# Fitting a nanobody to a DUF4339 domain

How can a binder grip a surface where lysines and arginines crowd around a few hydrophobic side chains? That is the problem posed by this site on a DUF4339 domain-containing protein from a Planctomycetaceae bacterium. All structures and binding outcomes here are computed, and none is measured.

The target sequence: MKGTGMSTDWFFIGRAGFFRRKKAIGPLSETEVLSRIDAGEILPQTLMRSEKKTRDRWVEMKKVGPAFAHFQKLQEEKQGEAT

The starting nanobody: EVQLVESGGGLVQPGGSLRLSCTASGMIFSNNLMGWYRQAPGNQRELAATITSKEKPDYADSVKGRFTISRDKNTVYLQMNSLKPEDTAVYYCHLLDIPPNNDVDEYWGQGTQVTVSS

A model of the two together, with the target as the first chain:
């Protein structure tokens, strides 16, 4: 497995493990963040942090432009699948 | 064992001000996040403001410019100015204690009612 730490500096507050305890999950690349959004693990209110992108502030995903845009596109695709 | 002790809620007229305080008692790690969530009847609990242990704040758009979060070590403050009826909610102090192994301990206060009404 390659080291994937090049642009990887995202963390999010989520639940993991047997008892689904809260963890600061990361580091993640942008691609891994998008995959977690697809899986429903990162939601608009999920706290995210990046040393570079959020200057170490914990902010909700809905305030992270590219992540929220991806989430909205996913929601539009679900609405377009009605019927 | 960590406990959050809140104070400062109450009833105020529109345009008024209130200051909330919350102190984390017990041992917490130097890397932590403190903040305030709020919940109005019939709504989901929503984030109002956070502040990191390095004193970097963040705000929900609905309160930005009117609320100011600050902290002194393990005590967090929320100064709420220009209060509006839509700010009426129970406000909960929130702590995420984040040790180096990234297992997060989460604590909530009991909640403090803020009512903005004529």
């Amino acid at each position: 497995m390659k080291g994937t730490g090049m642009s990887t500096d995202w963390f999010f507050i989520g639940r993991a493990g047997f008892f689904r305890r809260k963890k600061a999950i990361g580091p993640l690349s942008e691609t891994e963040v998008l995959s977690r959004i697809d899986a429903g693990e990162i939601l608009p209110q999920t706290l995210m942090r990046s040393e570079k992108k959020t200057r170490d502030r914990w902010v909700e995903m809905k305030k992270v432009g590219p992540a929220f845009a991806h989430f909205q596109k996913l929601q539009e695709e679900k609405q377009g699948e009605a019927t | 064992e960590v406990q959050l002790v809140e104070s400062g809620g109450g009833l105020v007229q529109p345009g008024g001000s209130l200051r909330l305080s919350c102190t984390a008692s017990g041992m917490i790690f130097s890397n932590n996040l403190m903040g305030w969530y709020r919940q109005a009847p019939g709504n989901q609990r929503e984030l109002a403001a956070t502040i990191t242990s390095k004193e970097k704040p963040d705000y929900a758009d609905s309160v930005k410019g009117r609320f100011t979060i600050s902290r002194d070590k393990n005590t967090v403050y929320l100064q709420m100015n220009s209060l509006k009826p839509e700010d009426t909610a129970v406000y909960y102090c929130h702590l995420l204690d984040i040790p180096p192994n990234n297992d997060v301990d989460e604590y909530w206060g009991q909640g403090t009612q803020v009512t903005v009404s004529s």

Numbering runs sequentially along each chain, with no antibody scheme. Every swap is made in the nanobody, on the running best, which is at first the starting design.

## 1. What comes of leucine 33 to isoleucine with asparagine 102 to serine?

Leu33, in CDR1, rests against target Trp58; Asn102, in CDR3, touches target Ala24 and shares a backbone hydrogen bond with it. The pair comes out far behind in the prediction. No reliable complex emerges, and this step cannot separate the two swaps.

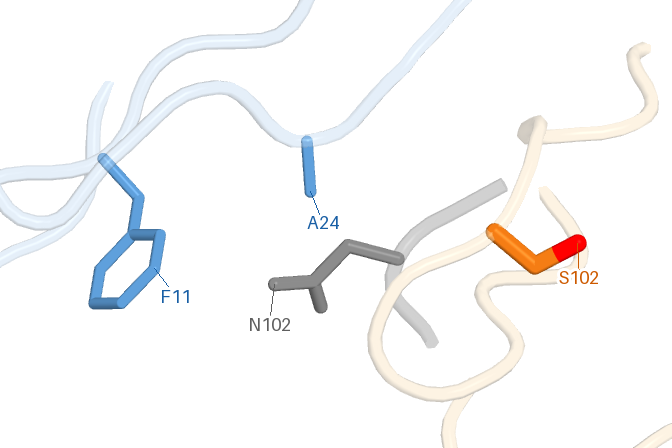
Asparagine 102 to serine near target Phe11 and Ala24, with the old side chain gray, the new one orange and target residues blue. Each close-up shows one of several predicted models, with close polar atoms joined by dashes; some don't hold up in repeat predictions, and the text doesn't count them.

## 2. How does proline 57 to isoleucine fare?

Pro57, in CDR2, makes a backbone hydrogen bond to target Arg57. The swap is a predicted gain and joins the running best. Ile57 only grazes Arg57, but binder Thr50 now hydrogen-bonds to the target's Trp58 backbone, binder Lys56 reaches target Asp56, and binder Asp58 forms a salt bridge with target Arg57. Removing the rigid proline may let these neighbours settle.

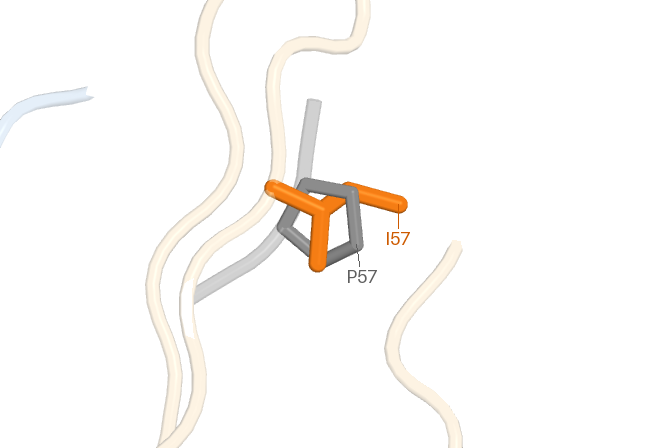
Proline 57 to isoleucine, with no target residue near enough to draw.

## 3. What about tyrosine 59 to proline with isoleucine 98 to phenylalanine?

Tyr59, in CDR2, has a backbone hydrogen bond to target Lys63; Ile98, in CDR3, lies against target Trp58. Computed binding holds level, and neither swap is kept. Pro59 retains the bond and Phe98 touches both Ile13 and Trp58 on the target, but the contacts gained in step 2 disappear. Opposing effects may be cancelling.

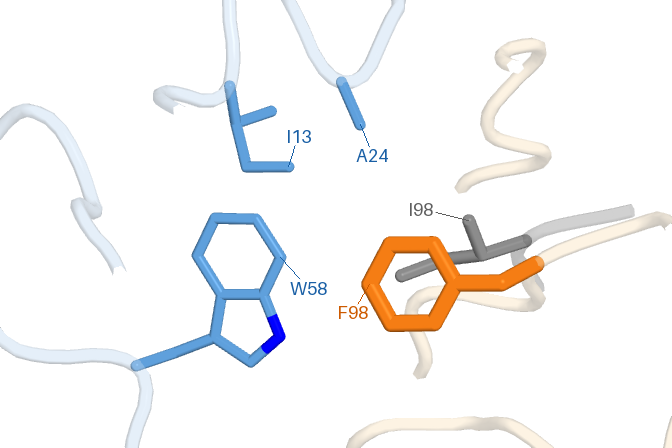
Isoleucine 98 to phenylalanine beside target Ile13, Ala24 and Trp58.

## 4. And tyrosine 59 to proline alone?

Tyr59 again starts with its backbone bond to target Lys63. This variant scores below the running best. The bond survives, but binder Lys56 loses target Asp56, perhaps because proline constrains the loop. By inference, Phe98 offsets this cost in step 3.

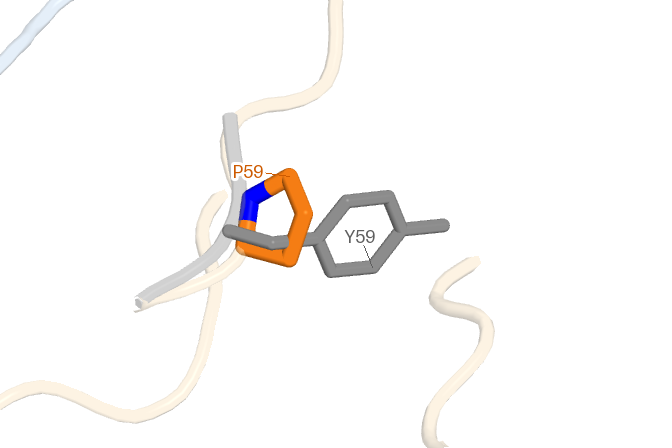
Tyrosine 59 to proline, with no target residue within drawing range.

## 5. What does lysine 56 to arginine do?

Lys56, in CDR2, leans on target Asp56 and Arg57. The prediction is essentially unchanged, so lysine stays. Arginine touches the same residues, as suits another long, positive side chain.

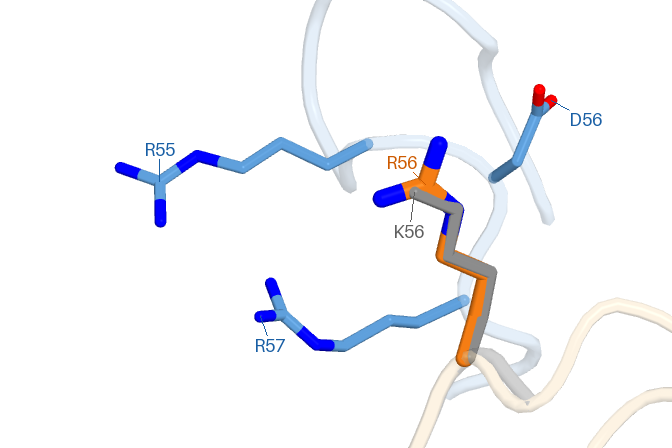
Lysine 56 to arginine near target Arg55, Asp56 and Arg57.

## 6. Where does leucine 96 to serine lead?

Leu96, in CDR3, sits against target Ile13. Computed binding goes down sharply. Ser96 makes no lasting contact, and binder Asn102 loses target Ala24, although binder Asp103 picks up target Arg21. Small, polar serine probably leaves a hydrophobic gap that unsettles the loop.

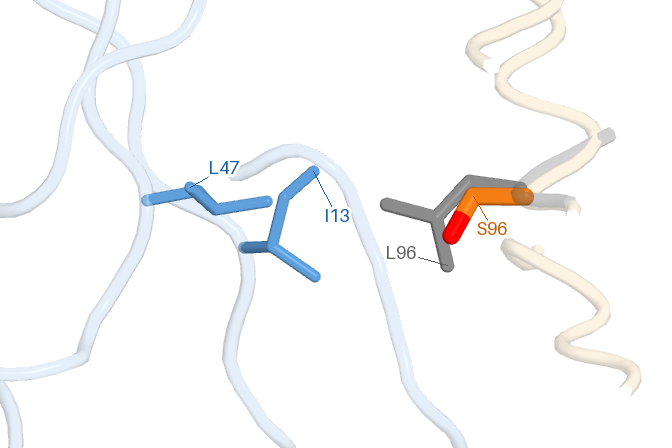
Leucine 96 to serine near target Ile13 and Leu47.

## 7. How does valine 104 to glycine compare?

Val104, in CDR3, lies along target Lys22, Lys23 and Ala24, hydrogen-bonding backbone to backbone with Lys22. The result is a large predicted loss, with no dependable binding arrangement. Valine favors an extended backbone, so flexible glycine probably sacrifices both packing and the shape needed to pair with this strand.

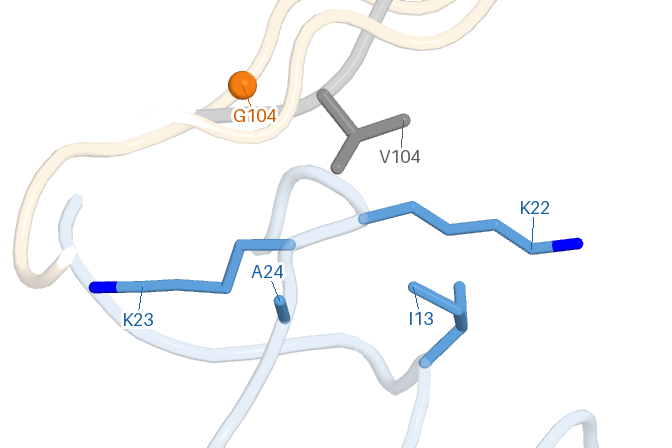
Valine 104 to glycine beside target Ile13, Lys22, Lys23 and Ala24.

## 8. What follows from aspartate 58 to asparagine?

Asp58, in CDR2, forms salt bridges with target Arg57 and Lys63 and touches target Val59. The variant is a poorer predicted binder. Asn58 keeps only Val59, and the hydrogen bonds from binder Thr50 and Tyr59 vanish. Binder Asp61 takes over Lys63 and binder Ile57 gains a backbone bond to Arg57, apparently without making up the difference.

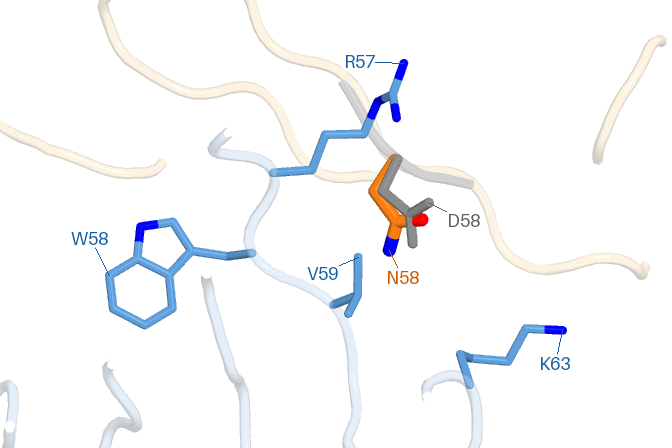
Aspartate 58 to asparagine among target Arg57, Trp58, Val59 and Lys63.

## 9. What about asparagine 102 to tryptophan with valine 104 to methionine?

Both CDR3 residues pair with the target's backbone, Asn102 at Ala24 and Val104 at Lys22. The combination scores far below the running best and yields no trustworthy complex. Extra bulk may disrupt the pairing, though neither swap can be singled out.

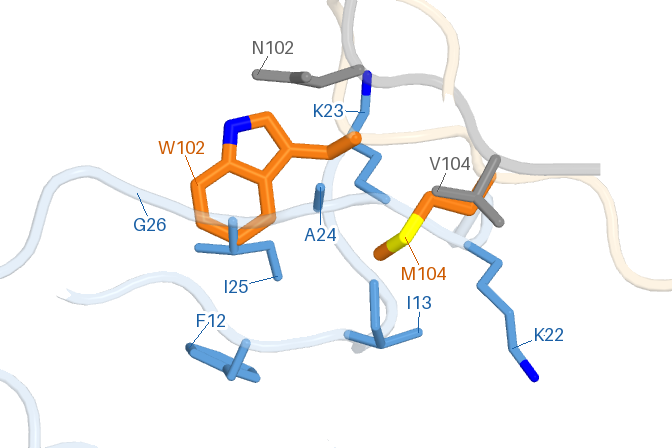
Asparagine 102 to tryptophan and valine 104 to methionine, laid onto the earlier design's pose near target Phe12, Ile13 and Lys22 through Gly26.

## 10. How does glutamate 106 to arginine fare?

Glu106, in CDR3, rests against target Lys22 and forms a salt bridge with it. Computed binding drops steeply, and the nanobody's placement becomes uncertain. Reversing the charge likely turns attraction into repulsion.

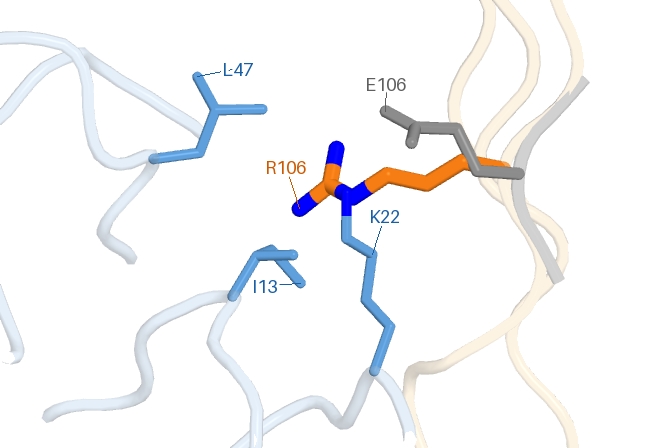
Glutamate 106 to arginine, laid onto the earlier design's pose near target Ile13, Lys22 and Leu47.

## 11. What does aspartate 58 to valine do?

Asp58 still bridges target Arg57 and Lys63 and touches Val59. The variant ties in the prediction and is not kept. Val58 leans on Arg57, while the surrounding contacts shift as in step 8. Since valine and asparagine both remove the charge, that alone cannot explain asparagine's loss; valine may compensate through nonpolar contact with the arginine's stem.

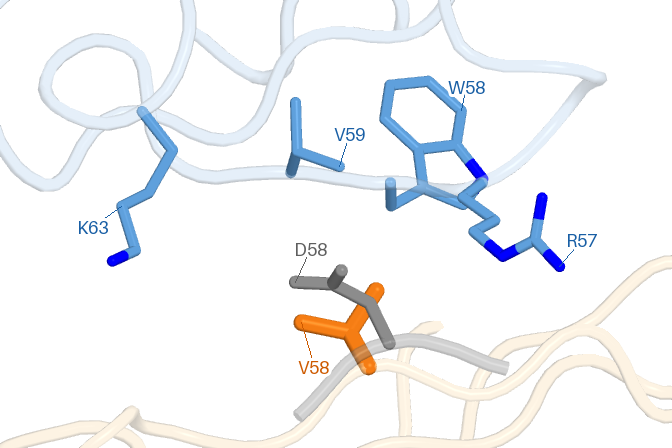
Aspartate 58 to valine among target Arg57, Trp58, Val59 and Lys63.

## 12. And leucine 33 to isoleucine alone?

Leu33 contacts target Trp58. Computed binding hardly moves, and leucine stays. Isoleucine, equally large and nonpolar, keeps the contact. This points to Ser102 as the likelier trouble in step 1, although the running best has since changed.

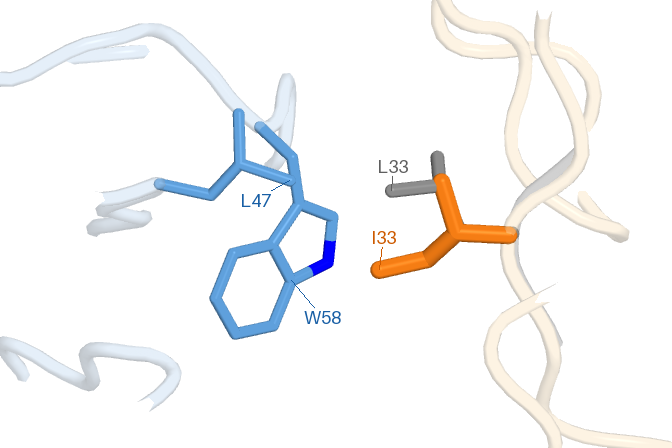
Leucine 33 to isoleucine near target Leu47 and Trp58.

## 13. What comes of lysine 56 to arginine with isoleucine 98 to phenylalanine?

Lys56 touches target Asp56 and Arg57, and Ile98 touches target Trp58. The pair comes out ahead in the prediction, and both swaps are carried forward. Arg56 touches only Arg57 and binder Asn102 eases off target Ala24, but Phe98 spans target Ile13 and Trp58. Given the tie in step 5, the broader hydrophobic cover of Phe98 is the likelier cause, though it is never tried alone.

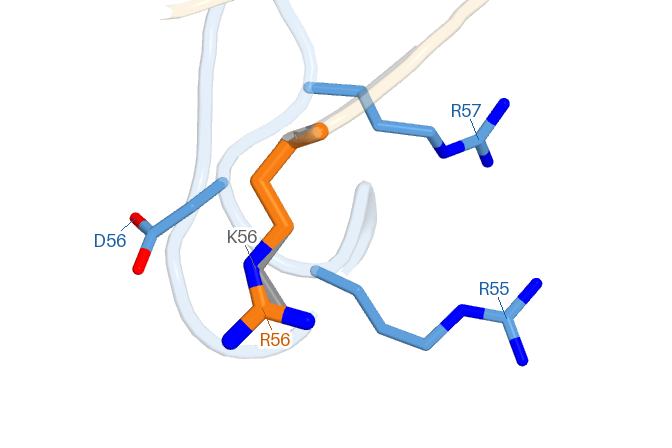
Lysine 56 to arginine, one of this step's two swaps, near target Arg55, Asp56 and Arg57.

## 14. Where does arginine 56 to glutamine lead?

Arg56 lies against target Arg57. The swap is a predicted loss. Gln56 gives up that contact, touching target Asp56 and hydrogen-bonding to the backbone of target Arg55 instead. The length or positive charge shared by lysine and arginine may matter more than the new bond.

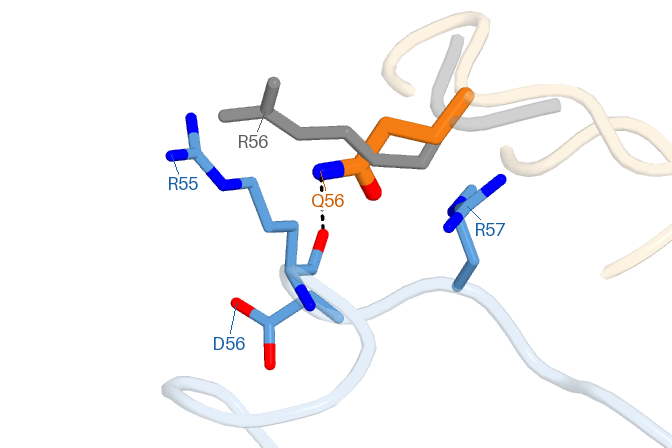
Arginine 56 to glutamine near target Arg55, Asp56 and Arg57.

## 15. How does phenylalanine 98 to lysine compare?

Phe98 covers target Ile13 and Trp58. The variant is a much poorer predicted binder. Lys98 loses both and merely brushes target Ala24. A positive charge probably suits neither this hydrophobic patch nor its basic surroundings.

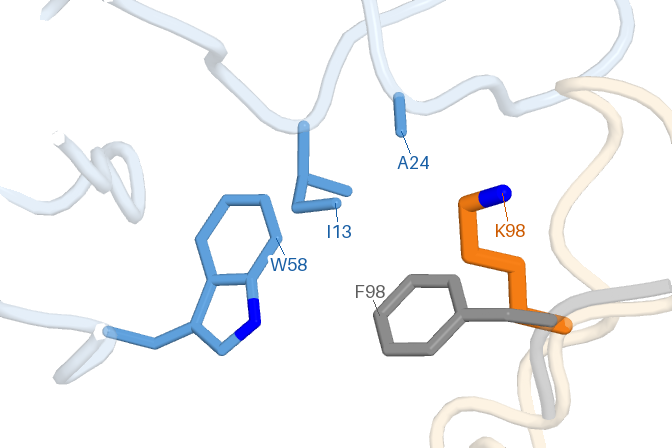
Phenylalanine 98 to lysine beside target Ile13, Ala24 and Trp58.

## 16. What follows from proline 99 to tyrosine?

Pro99, in CDR3, has no persistent contact with the target. Computed binding goes up, and tyrosine enters the running best. Tyr99 only skims target Arg21, but binder Phe98 and Asn102 now nestle against target Ala24, and binder Asp103 against Arg21. The benefit looks indirect, perhaps from a better-seated loop.

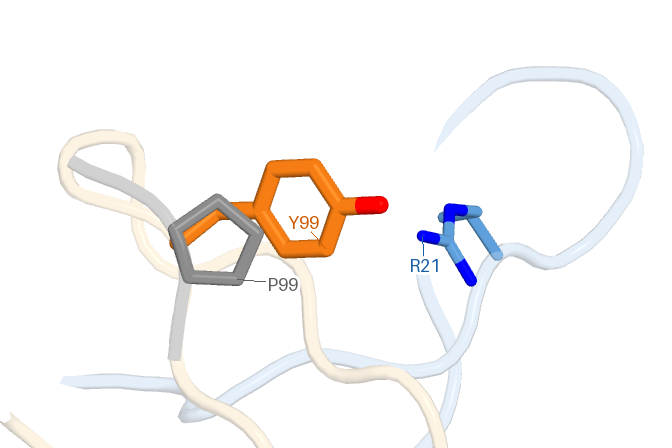
Proline 99 to tyrosine near target Arg21.

## 17. What does leucine 33 to asparagine do?

Leu33 still rests against target Trp58. The variant comes out behind in the prediction, so leucine stays. Asn33 keeps the contact, but its polar amide is probably a poorer partner for the ring than leucine or isoleucine.

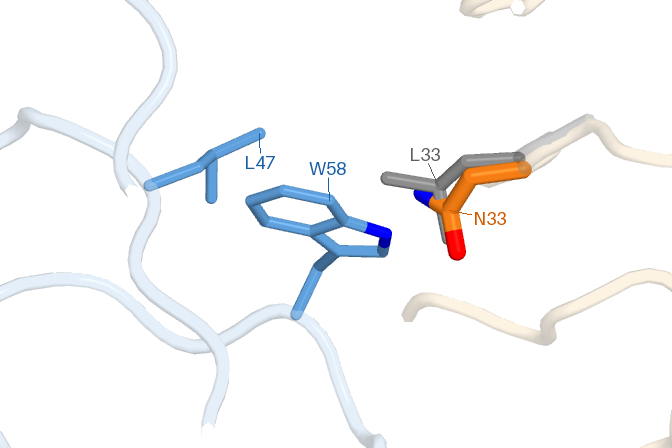
Leucine 33 to asparagine near target Leu47 and Trp58.

## What this target wants

The best design comes from step 16 and carries Arg56, Ile57, Phe98 and Tyr99. It is a far better predicted binder than the start, with a confidently modelled interface.

Its sequence: EVQLVESGGGLVQPGGSLRLSCTASGMIFSNNLMGWYRQAPGNQRELAATITSKERIDYADSVKGRFTISRDKNTVYLQMNSLKPEDTAVYYCHLLDFYPNNDVDEYWGQGTQVTVSS

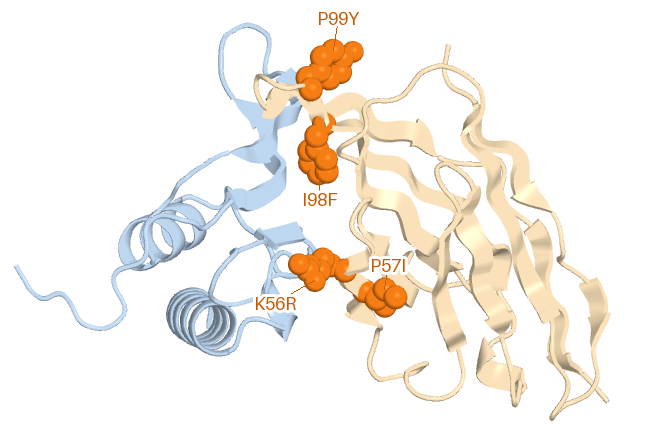
The final complex, target pale blue and binder pale orange, with side chains that differ from the start as orange spheres.

The predictions favor hydrophobic cover for target Ile13 and Trp58, supplied by binder Leu96, Phe98 and either leucine or isoleucine at 33. Polar or charged replacements there lose ground.

They also favor keeping binder Asn102 and Val104 paired with the target strand from Lys22 to Ala24. Acidic binder residues Asp103, Asp105 and Glu106 meet target Arg21, Lys22 and Lys23, though only Glu106 is tested. Avoid glycine at 104, added bulk at both 102 and 104, and arginine at 106.

In the binder's CDR2, the predictions favor a long, positive side chain at 56, aspartate or valine over asparagine at 58, and tyrosine over proline at 59. Finally, they prefer Ile57 and Tyr99 to the original prolines, apparently because these lightly touching residues let their neighbours fit the target more closely.